# Nanobody substitutions against a pyridoxamine 5'-phosphate oxidase family protein

The target is a pyridoxamine 5'-phosphate oxidase family protein from Sporomusaceae.

Target sequence: MTVLDPEIVEAVNQFGKIGILATADAKGQPNEAYFGTAGILPDGSFSVALGDSRTLKNLQENPKAAYLVLGEAPVTFATTGWRLYLRVRAIQKDGELLASIREKVAEKAGAAAAAQLQAAVLLDVTEVRTLIDGTV

Starting nanobody, numbered sequentially along the chain: QVQLVESGGGLVQAGGSLRLSCAASGFTDIIYYMAWYRQAPGKEREWVAAIYIVGGVTKYADSVKGRFTISRDNAKNTVYLQMNSLKPEDTAVYYCYVYSEDKYWGQGTQVTVSA

In silico complex, binder last:
């Protein structure tokens, strides 16, 4: 279990952040999508709420994912950001986590947007790298 | 309503010690972590130390590792910063910070370290 630095937690949890979730199907075909519902929970877990989507299908087939979050825009070579490597722990199509995320989305974006969310995915953070990192 | 009250700042000679306290009250949402930041004159506010409420994990800025210790009273939502081996460059206003559903700042307490 990786305990994240405060600035990383806050970047992921910032409303309006630039964050991209990378997933792949069982055969390794990658997909990327923008997710504003991503967040770090108080215990350090990563969560995201999804509708019916290629991302959700991929996470059901392949538990590995990665999340790129930027600390600011516009992006320069001085921009801070992070890559979080993730592994699916649970996919929940009902329950308290999904209900909580739907409630927040309904407040910010309306009931129709919240209704699109079909699952909450709980993921473990397995590794963190900086936005730009030349190592393997 | 949320309140953060810092105390324990003051004037101390280099090599000395101080202990800061921050009492947090009025939170209705789960607290992720409590932290200390500091701001020296003419500089940007910088993170010093944090303690995560779940699991009690502590983290420190490199400039204070081995000299400062963050801790909390589990019963009271009070966080402490024990500052040892103080240097003139530690002179700053120290701010209590709580991360919950939102970001909350105390009013700050002055720490002055004389040569």
């Amino acid at each position: 279990m990786t305990v994240l630095d405060p600035e990383i937690v806050e970047a992921v949890n910032q409303f309006g952040k630039i964050g991209i979730l990378a997933t792949a199907d069982a055969k390794g075909q990658p997909n990327e999508a923008y997710f504003g519902t991503a967040g770090i929970l108080p215990d350090g877990s990563f969560s995201v709420a999804l509708g019916d989507s290629r991302t959700l299908k991929n996470l059901q087939e392949n538990p590995k994912a990665a999340y790129l979050v930027l600390g600011e825009a516009p992006v320069t070579f001085a921009t801070t950001g992070w890559r979080l490597y993730l592994r699916v722990r649970a996919i929940q199509k009902d329950g308290e986590l999904l209900a909580s995320i739907r409630e927040k989305v309904a407040e910010k974006a309306g009931a129709a947007a919240a209704a699109q969310l079909q699952a909450a995915v709980l993921l473990d953070v397995t590794e963190v790298r900086t936005l730009i990192d030349g190592t393997v | 309503q949320v309140q953060l009250v810092e105390s324990g700042g003051g004037l101390v000679q280099a090599g000395g010690s101080l202990r800061l306290s921050c009492a947090a009250s009025g939170f209705t949402d789960i607290i992720y972590y409590m932290a200390w930041y500091r701001q020296a004159p003419g500089k940007e506010r910088e993170w010093v130390a944090a303690i995560y409420i779940v699991g009690g994990v502590t983290k420190y800025a490199d400039s204070v590792k081995g000299r400062f210790t963050i801790s909390r009273d589990n019963a009271k939502n009070t966080v402490y910063l024990q500052m040892n081996s103080l240097k003139p460059e530690d002179t700053a206003v120290y701010y209590c910070y709580v991360y919950s559903e939102d970001k909350y700042w105390g009013q700050g307490t002055q720490v002055t370290v004389s040569a």

All structures and binding outcomes here are computed predictions rather than experimental measurements.

## Step 1. I30E

The CDR1 substitution I30E is predicted to be advantageous. Isoleucine and glutamate both rest against P42 in a target loop, and the new carboxylate finds no polar partner, so the contacts leave the gain unexplained. This variant becomes the parent sequence.

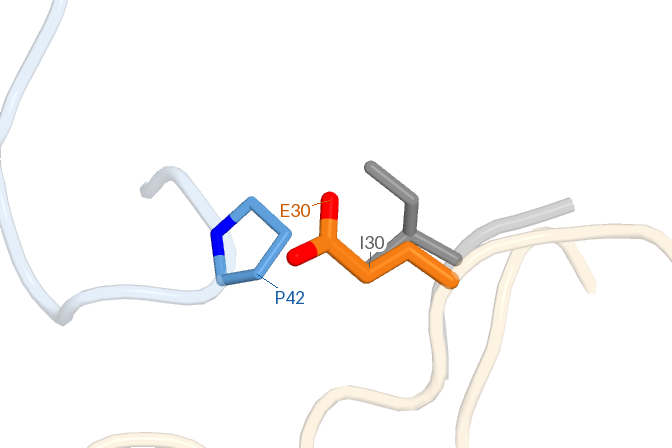
I30E beside target P42, with the old side chain in gray, the new one in orange and target residues in blue. These views use one predicted model apiece and draw its polar contacts as dashes; some don't hold up in repeat predictions, and the text doesn't count them.

## Step 2. Y97H

Y97H, in CDR3, is predicted to be tolerated, ranking about level with the parent sequence. Histidine keeps the hydrogen bond to E10 on the target helix but loses tyrosine's packing against it. New contacts, from binder W47 to target D5 and binder K103 to E10, may compensate. Y97 is retained.

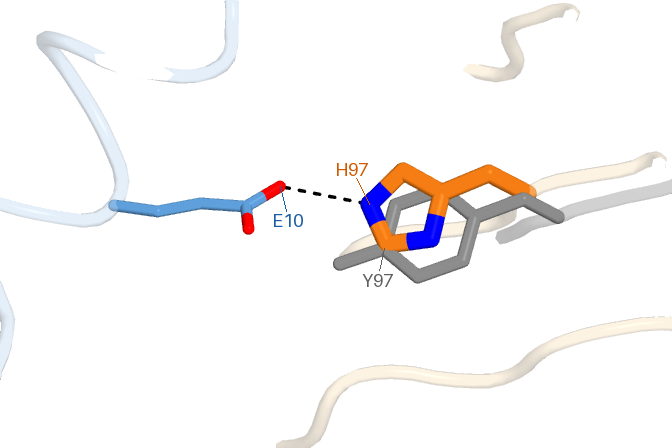
Y97H with target E10.

## Step 3. Y52H

With Y52H in CDR2, the design ranks far lower. The parent's tyrosine lies against target V3 and hydrogen-bonds to the backbone of target L4, whereas the variant cannot be placed reliably. A smaller, more polar ring probably suits this nonpolar surface poorly. The substitution is dropped.

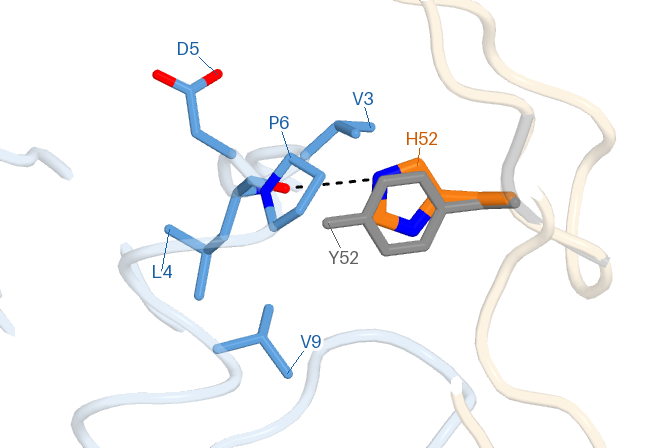
Y52H with target V3, L4, D5, P6 and V9.

## Step 4. D29F+V57P+S100T

D29F+V57P+S100T is expected to be a much weaker binder and is set aside. In the parent sequence, V57 of CDR2 touches target V3, while D29 of CDR1 and S100 of CDR3 make no persistent target contact. The variant has no dependable binding geometry, and the loss cannot be assigned to any one substitution.

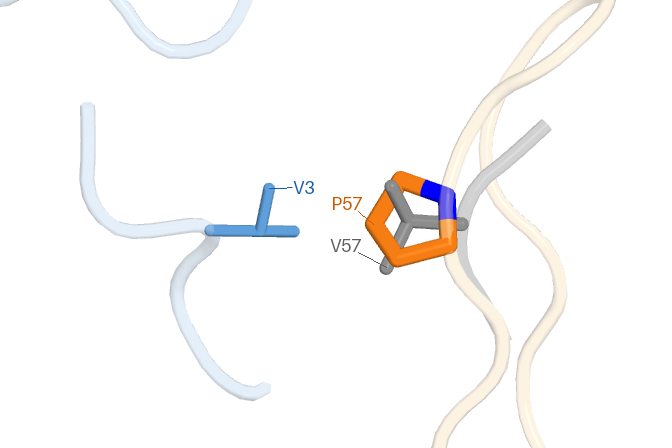
V57P near target V3, with the variant overlaid on the earlier design's pose.

## Step 5. V54K

V54K, in CDR2, ranks lower and is not kept. Valine sits against target D43, where a lysine might seem able to form a salt bridge, yet the modelled complex becomes uncertain. A compact side chain may fit this target loop better than a long, flexible one.

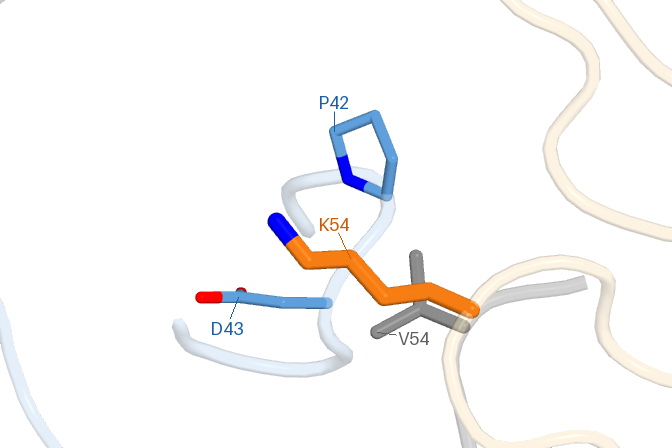
V54K with target P42 and D43.

## Step 6. A50F+Y99G

The pair A50F+Y99G is predicted to be severely damaging. In the parent sequence, A50 of CDR2 only grazes target P6, and Y99 of CDR3 covers V9 and E10 on the target helix. No reliable complex emerges for the variant. Phenylalanine may crowd P6, glycine may leave the helix uncovered, or both. Neither is kept.

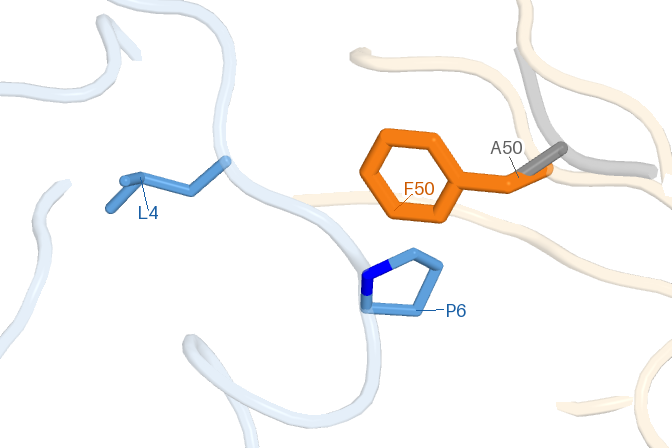
A50F with target L4 and P6.

## Step 7. Y33F+Y52F

Y33F+Y52F is expected to be a much stronger binder. In CDR1, Y33 hydrogen-bonds to target E10 and the P6 backbone, whereas F33 simply lies against both residues and loses contact with V9. In CDR2, F52 gives up the bond to the target L4 backbone, keeps V3 and reaches P6 and V9.

Removing both hydroxyls thus trades hydrogen bonds for nonpolar contact. A buried hydroxyl must shed its water, and these bonds may not repay that cost. The pair enters the parent sequence, with the individual contributions unresolved.

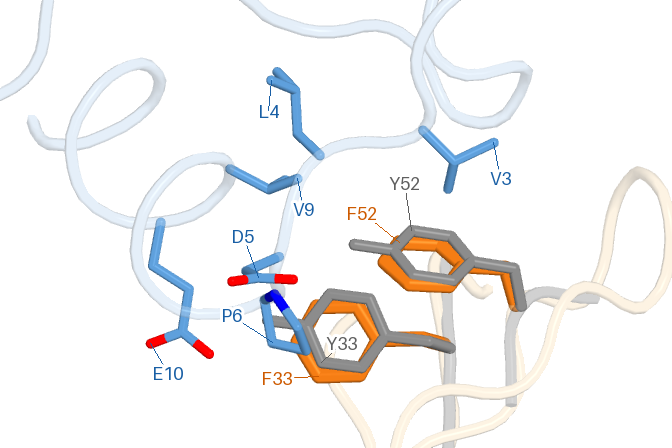
Y33F+Y52F with target V3, L4, D5, P6, V9 and E10.

## Step 8. Y32V+A50L+V57P

Y32V+A50L+V57P ranks far higher. In CDR1, Y32 contacts target L41 and P42 and hydrogen-bonds to the I40 backbone, while V32 only brushes this region. L50 fits against target D5 and P6, where alanine hardly reached P6. P57 exchanges valine's packing against target V3 for glancing contacts.

Binder F52 also leaves target P6 and gains I40, P42 and D43, while binder F33 and K59 lose packing against E10 and D5, respectively. A smaller residue 32 and a larger residue 50 may together seat F52 against the target loop. All three are carried forward, although none can be credited alone.

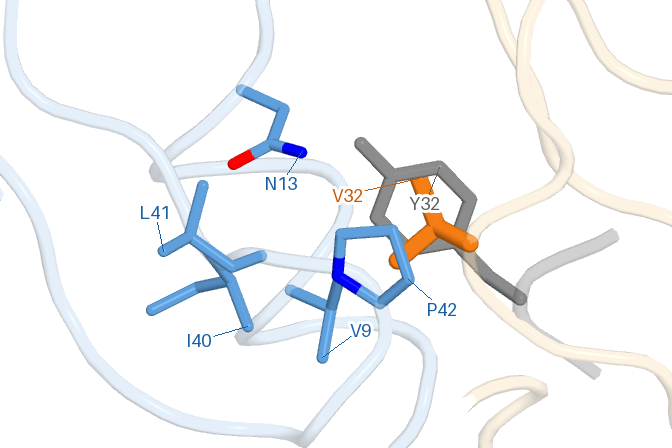
Y32V with target V9, N13, I40, L41 and P42.

## Step 9. V32F+L50I+Y99K

A large predicted loss follows V32F+L50I+Y99K, and the parent sequence stands. The variant's placement is uncertain. Phenylalanine restores bulk where V32 makes only light contact, isoleucine alters the shape that meets target D5 and P6, and lysine removes the ring covering target V9, E10 and N13. Any of these could be responsible.

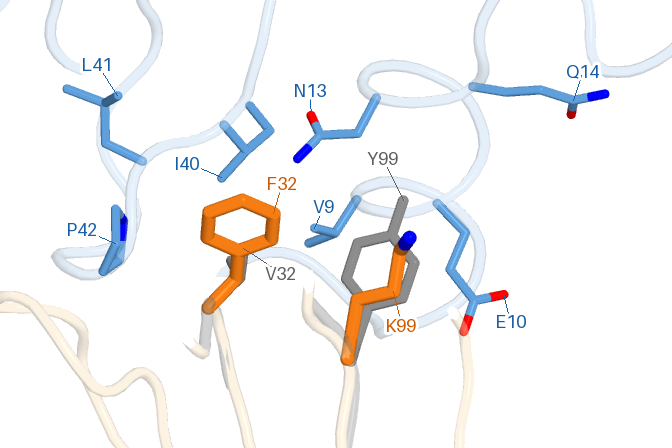
V32F+Y99K with target V9, E10, N13, Q14, I40, L41 and P42, overlaid on the earlier design's pose.

## Step 10. L50I+K59I+Y99Q

L50I+K59I+Y99Q is expected to be a far weaker binder and is discarded. In the parent's CDR2, K59 forms a salt bridge with target D5 and hydrogen-bonds to the V3 backbone, and an isoleucine side chain can do neither. The contacts of L50 and Y99 are also at stake, and with no trustworthy model of the complex the causes remain entangled.

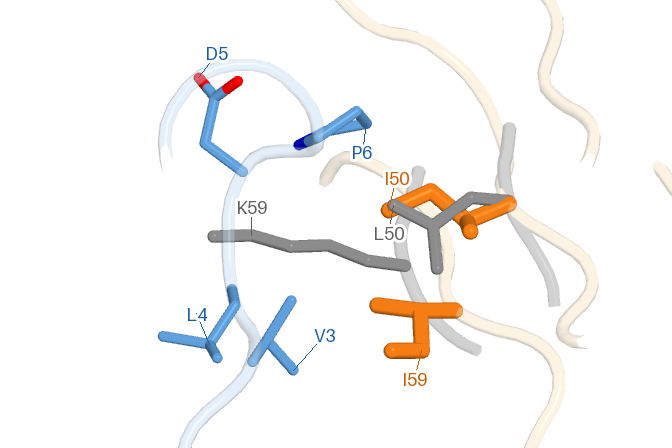
L50I+K59I with target V3, L4, D5 and P6.

## Step 11. D29Y+L50S+F52S

The design carrying D29Y+L50S+F52S ranks far lower and is not adopted. D29 has no lasting target contact, but L50 meets target D5 and P6, and F52 spans V3, V9, I40 and P42 through G44. The variant settles into no clear orientation, plausibly because small, polar serines cannot replace that hydrophobic bulk.

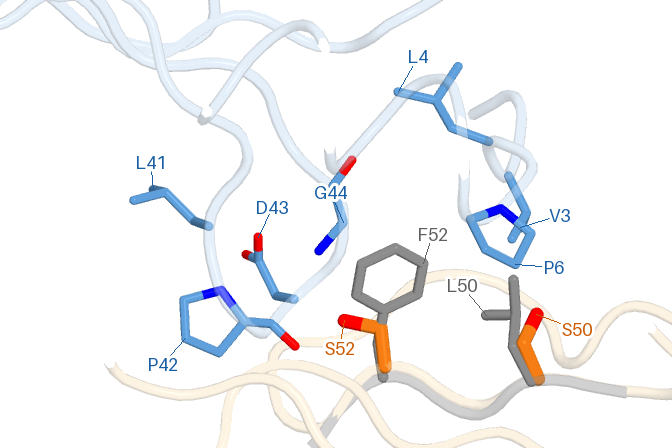
L50S+F52S with target V3, L4, P6, L41, P42, D43 and G44, overlaid on the earlier design's pose.

## Step 12. V54T+K59D

V54T+K59D is predicted to be strongly damaging. T54 keeps valine's main-chain hydrogen bond to target P42 and adds bonds to the P42 and D43 backbone, but no longer packs against D43. D59 loses lysine's salt bridge to target D5 and its hydrogen bond to V3, and binder F52 also loses V3.

Reversing the charge near acidic D5 is the likelier cause, although it is not tested alone. The parent sequence is unchanged.

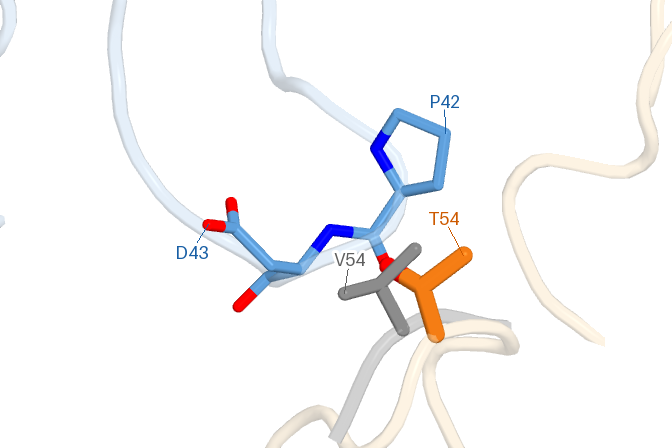
V54T with target P42 and D43.

## Step 13. Y97H

On the current parent sequence, Y97H ranks lower, so tyrosine stays. The hydrogen bond to target E10 survives and binder F33 gains contact with E10, but binder L50 loses target D5. The contrast with step 2 suggests that tolerance of histidine depends on the surrounding interface.

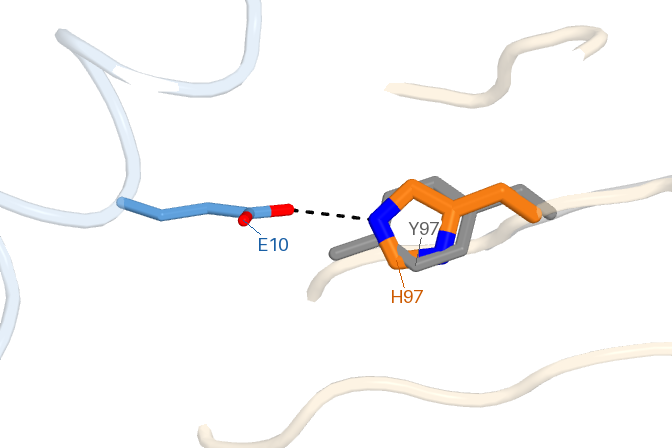
Y97H with target E10.

## Step 14. L50Y+P57S+Y97Q

L50Y+P57S+Y97Q is expected to be a much weaker binder and is rejected. Tyrosine may be too large for the place L50 occupies against target D5 and P6. Serine relaxes the backbone at P57, which skims target M1, V3 and D43, and glutamine may not reproduce the bond from Y97 to target E10. No dependable complex is available to distinguish these possibilities.

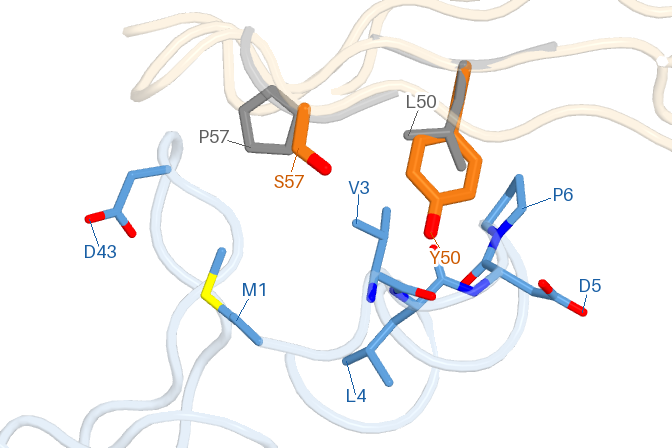
L50Y+P57S with target M1, V3, L4, D5, P6 and D43, overlaid on the earlier design's pose.

## Step 15. F33Y+F52Y

Restoring the tyrosines with F33Y+F52Y is predicted to be highly damaging. Y33 keeps target P6 and V9 and regains a hydrogen bond to E10. Y52 bonds to the target L4 backbone again but loses V9 and I40. As in step 7, the result suggests that nonpolar fit outweighs these hydrogen bonds, and both phenylalanines remain.

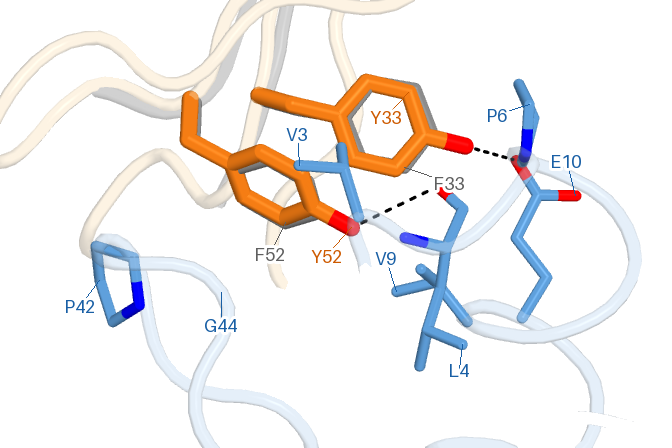
F33Y+F52Y with target V3, L4, P6, V9, E10, P42 and G44.

## Final design and target preferences

The best design comes from step 8 and carries I30E+Y32V+Y33F+A50L+Y52F+V57P. It ranks far higher than the starting nanobody, and its interface is modelled with confidence.

Final sequence: QVQLVESGGGLVQAGGSLRLSCAASGFTDEIVFMAWYRQAPGKEREWVALIFIVGGPTKYADSVKGRFTISRDNAKNTVYLQMNSLKPEDTAVYYCYVYSEDKYWGQGTQVTVSA

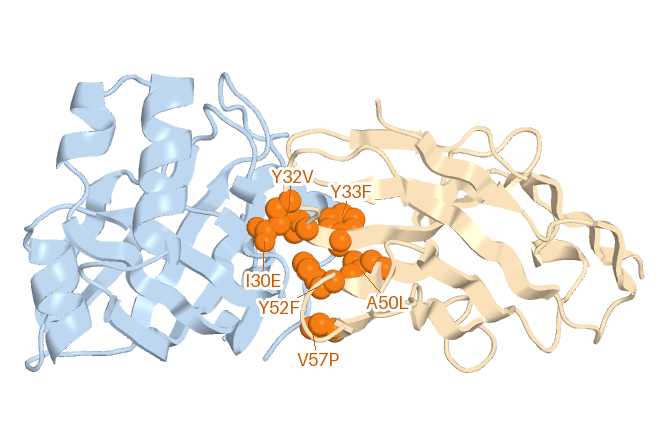
The final complex, with the target in pale blue, the binder in pale orange and side chains that differ from the start as orange spheres.

The predictions favor a hydrophobic center over target V3, P6, V9 and the I40 to G44 segment. Binder positions 33 and 52 do best as a pair of phenylalanines, with L50 and framework W47 against target D5 and P6. Compact V54 suits the target loop, where the main chain of binder I53 and V54 hydrogen-bonds to P42. Glutamate is preferred to isoleucine at position 30, while V32, L50 and P57 are supported only as a group.

Around this center, the favored design meets the target's charges: K59 pairs with D5, K103 with E10 and E101 with K104. Y97 also hydrogen-bonds to E10, and Y99 covers the helix at V9, E10 and N13. The roles of E101 and K103 rest on modelled contacts alone.

The predictions argue against histidine at 52, lysine at 54, tyrosines at 33 and 52 together, and histidine at 97 in the final background. Replacing L50, K59 or Y99 also looks risky, although each is only ever replaced alongside other substitutions. Added hydrogen bonds are not favored when they come at the expense of nonpolar packing or a salt bridge.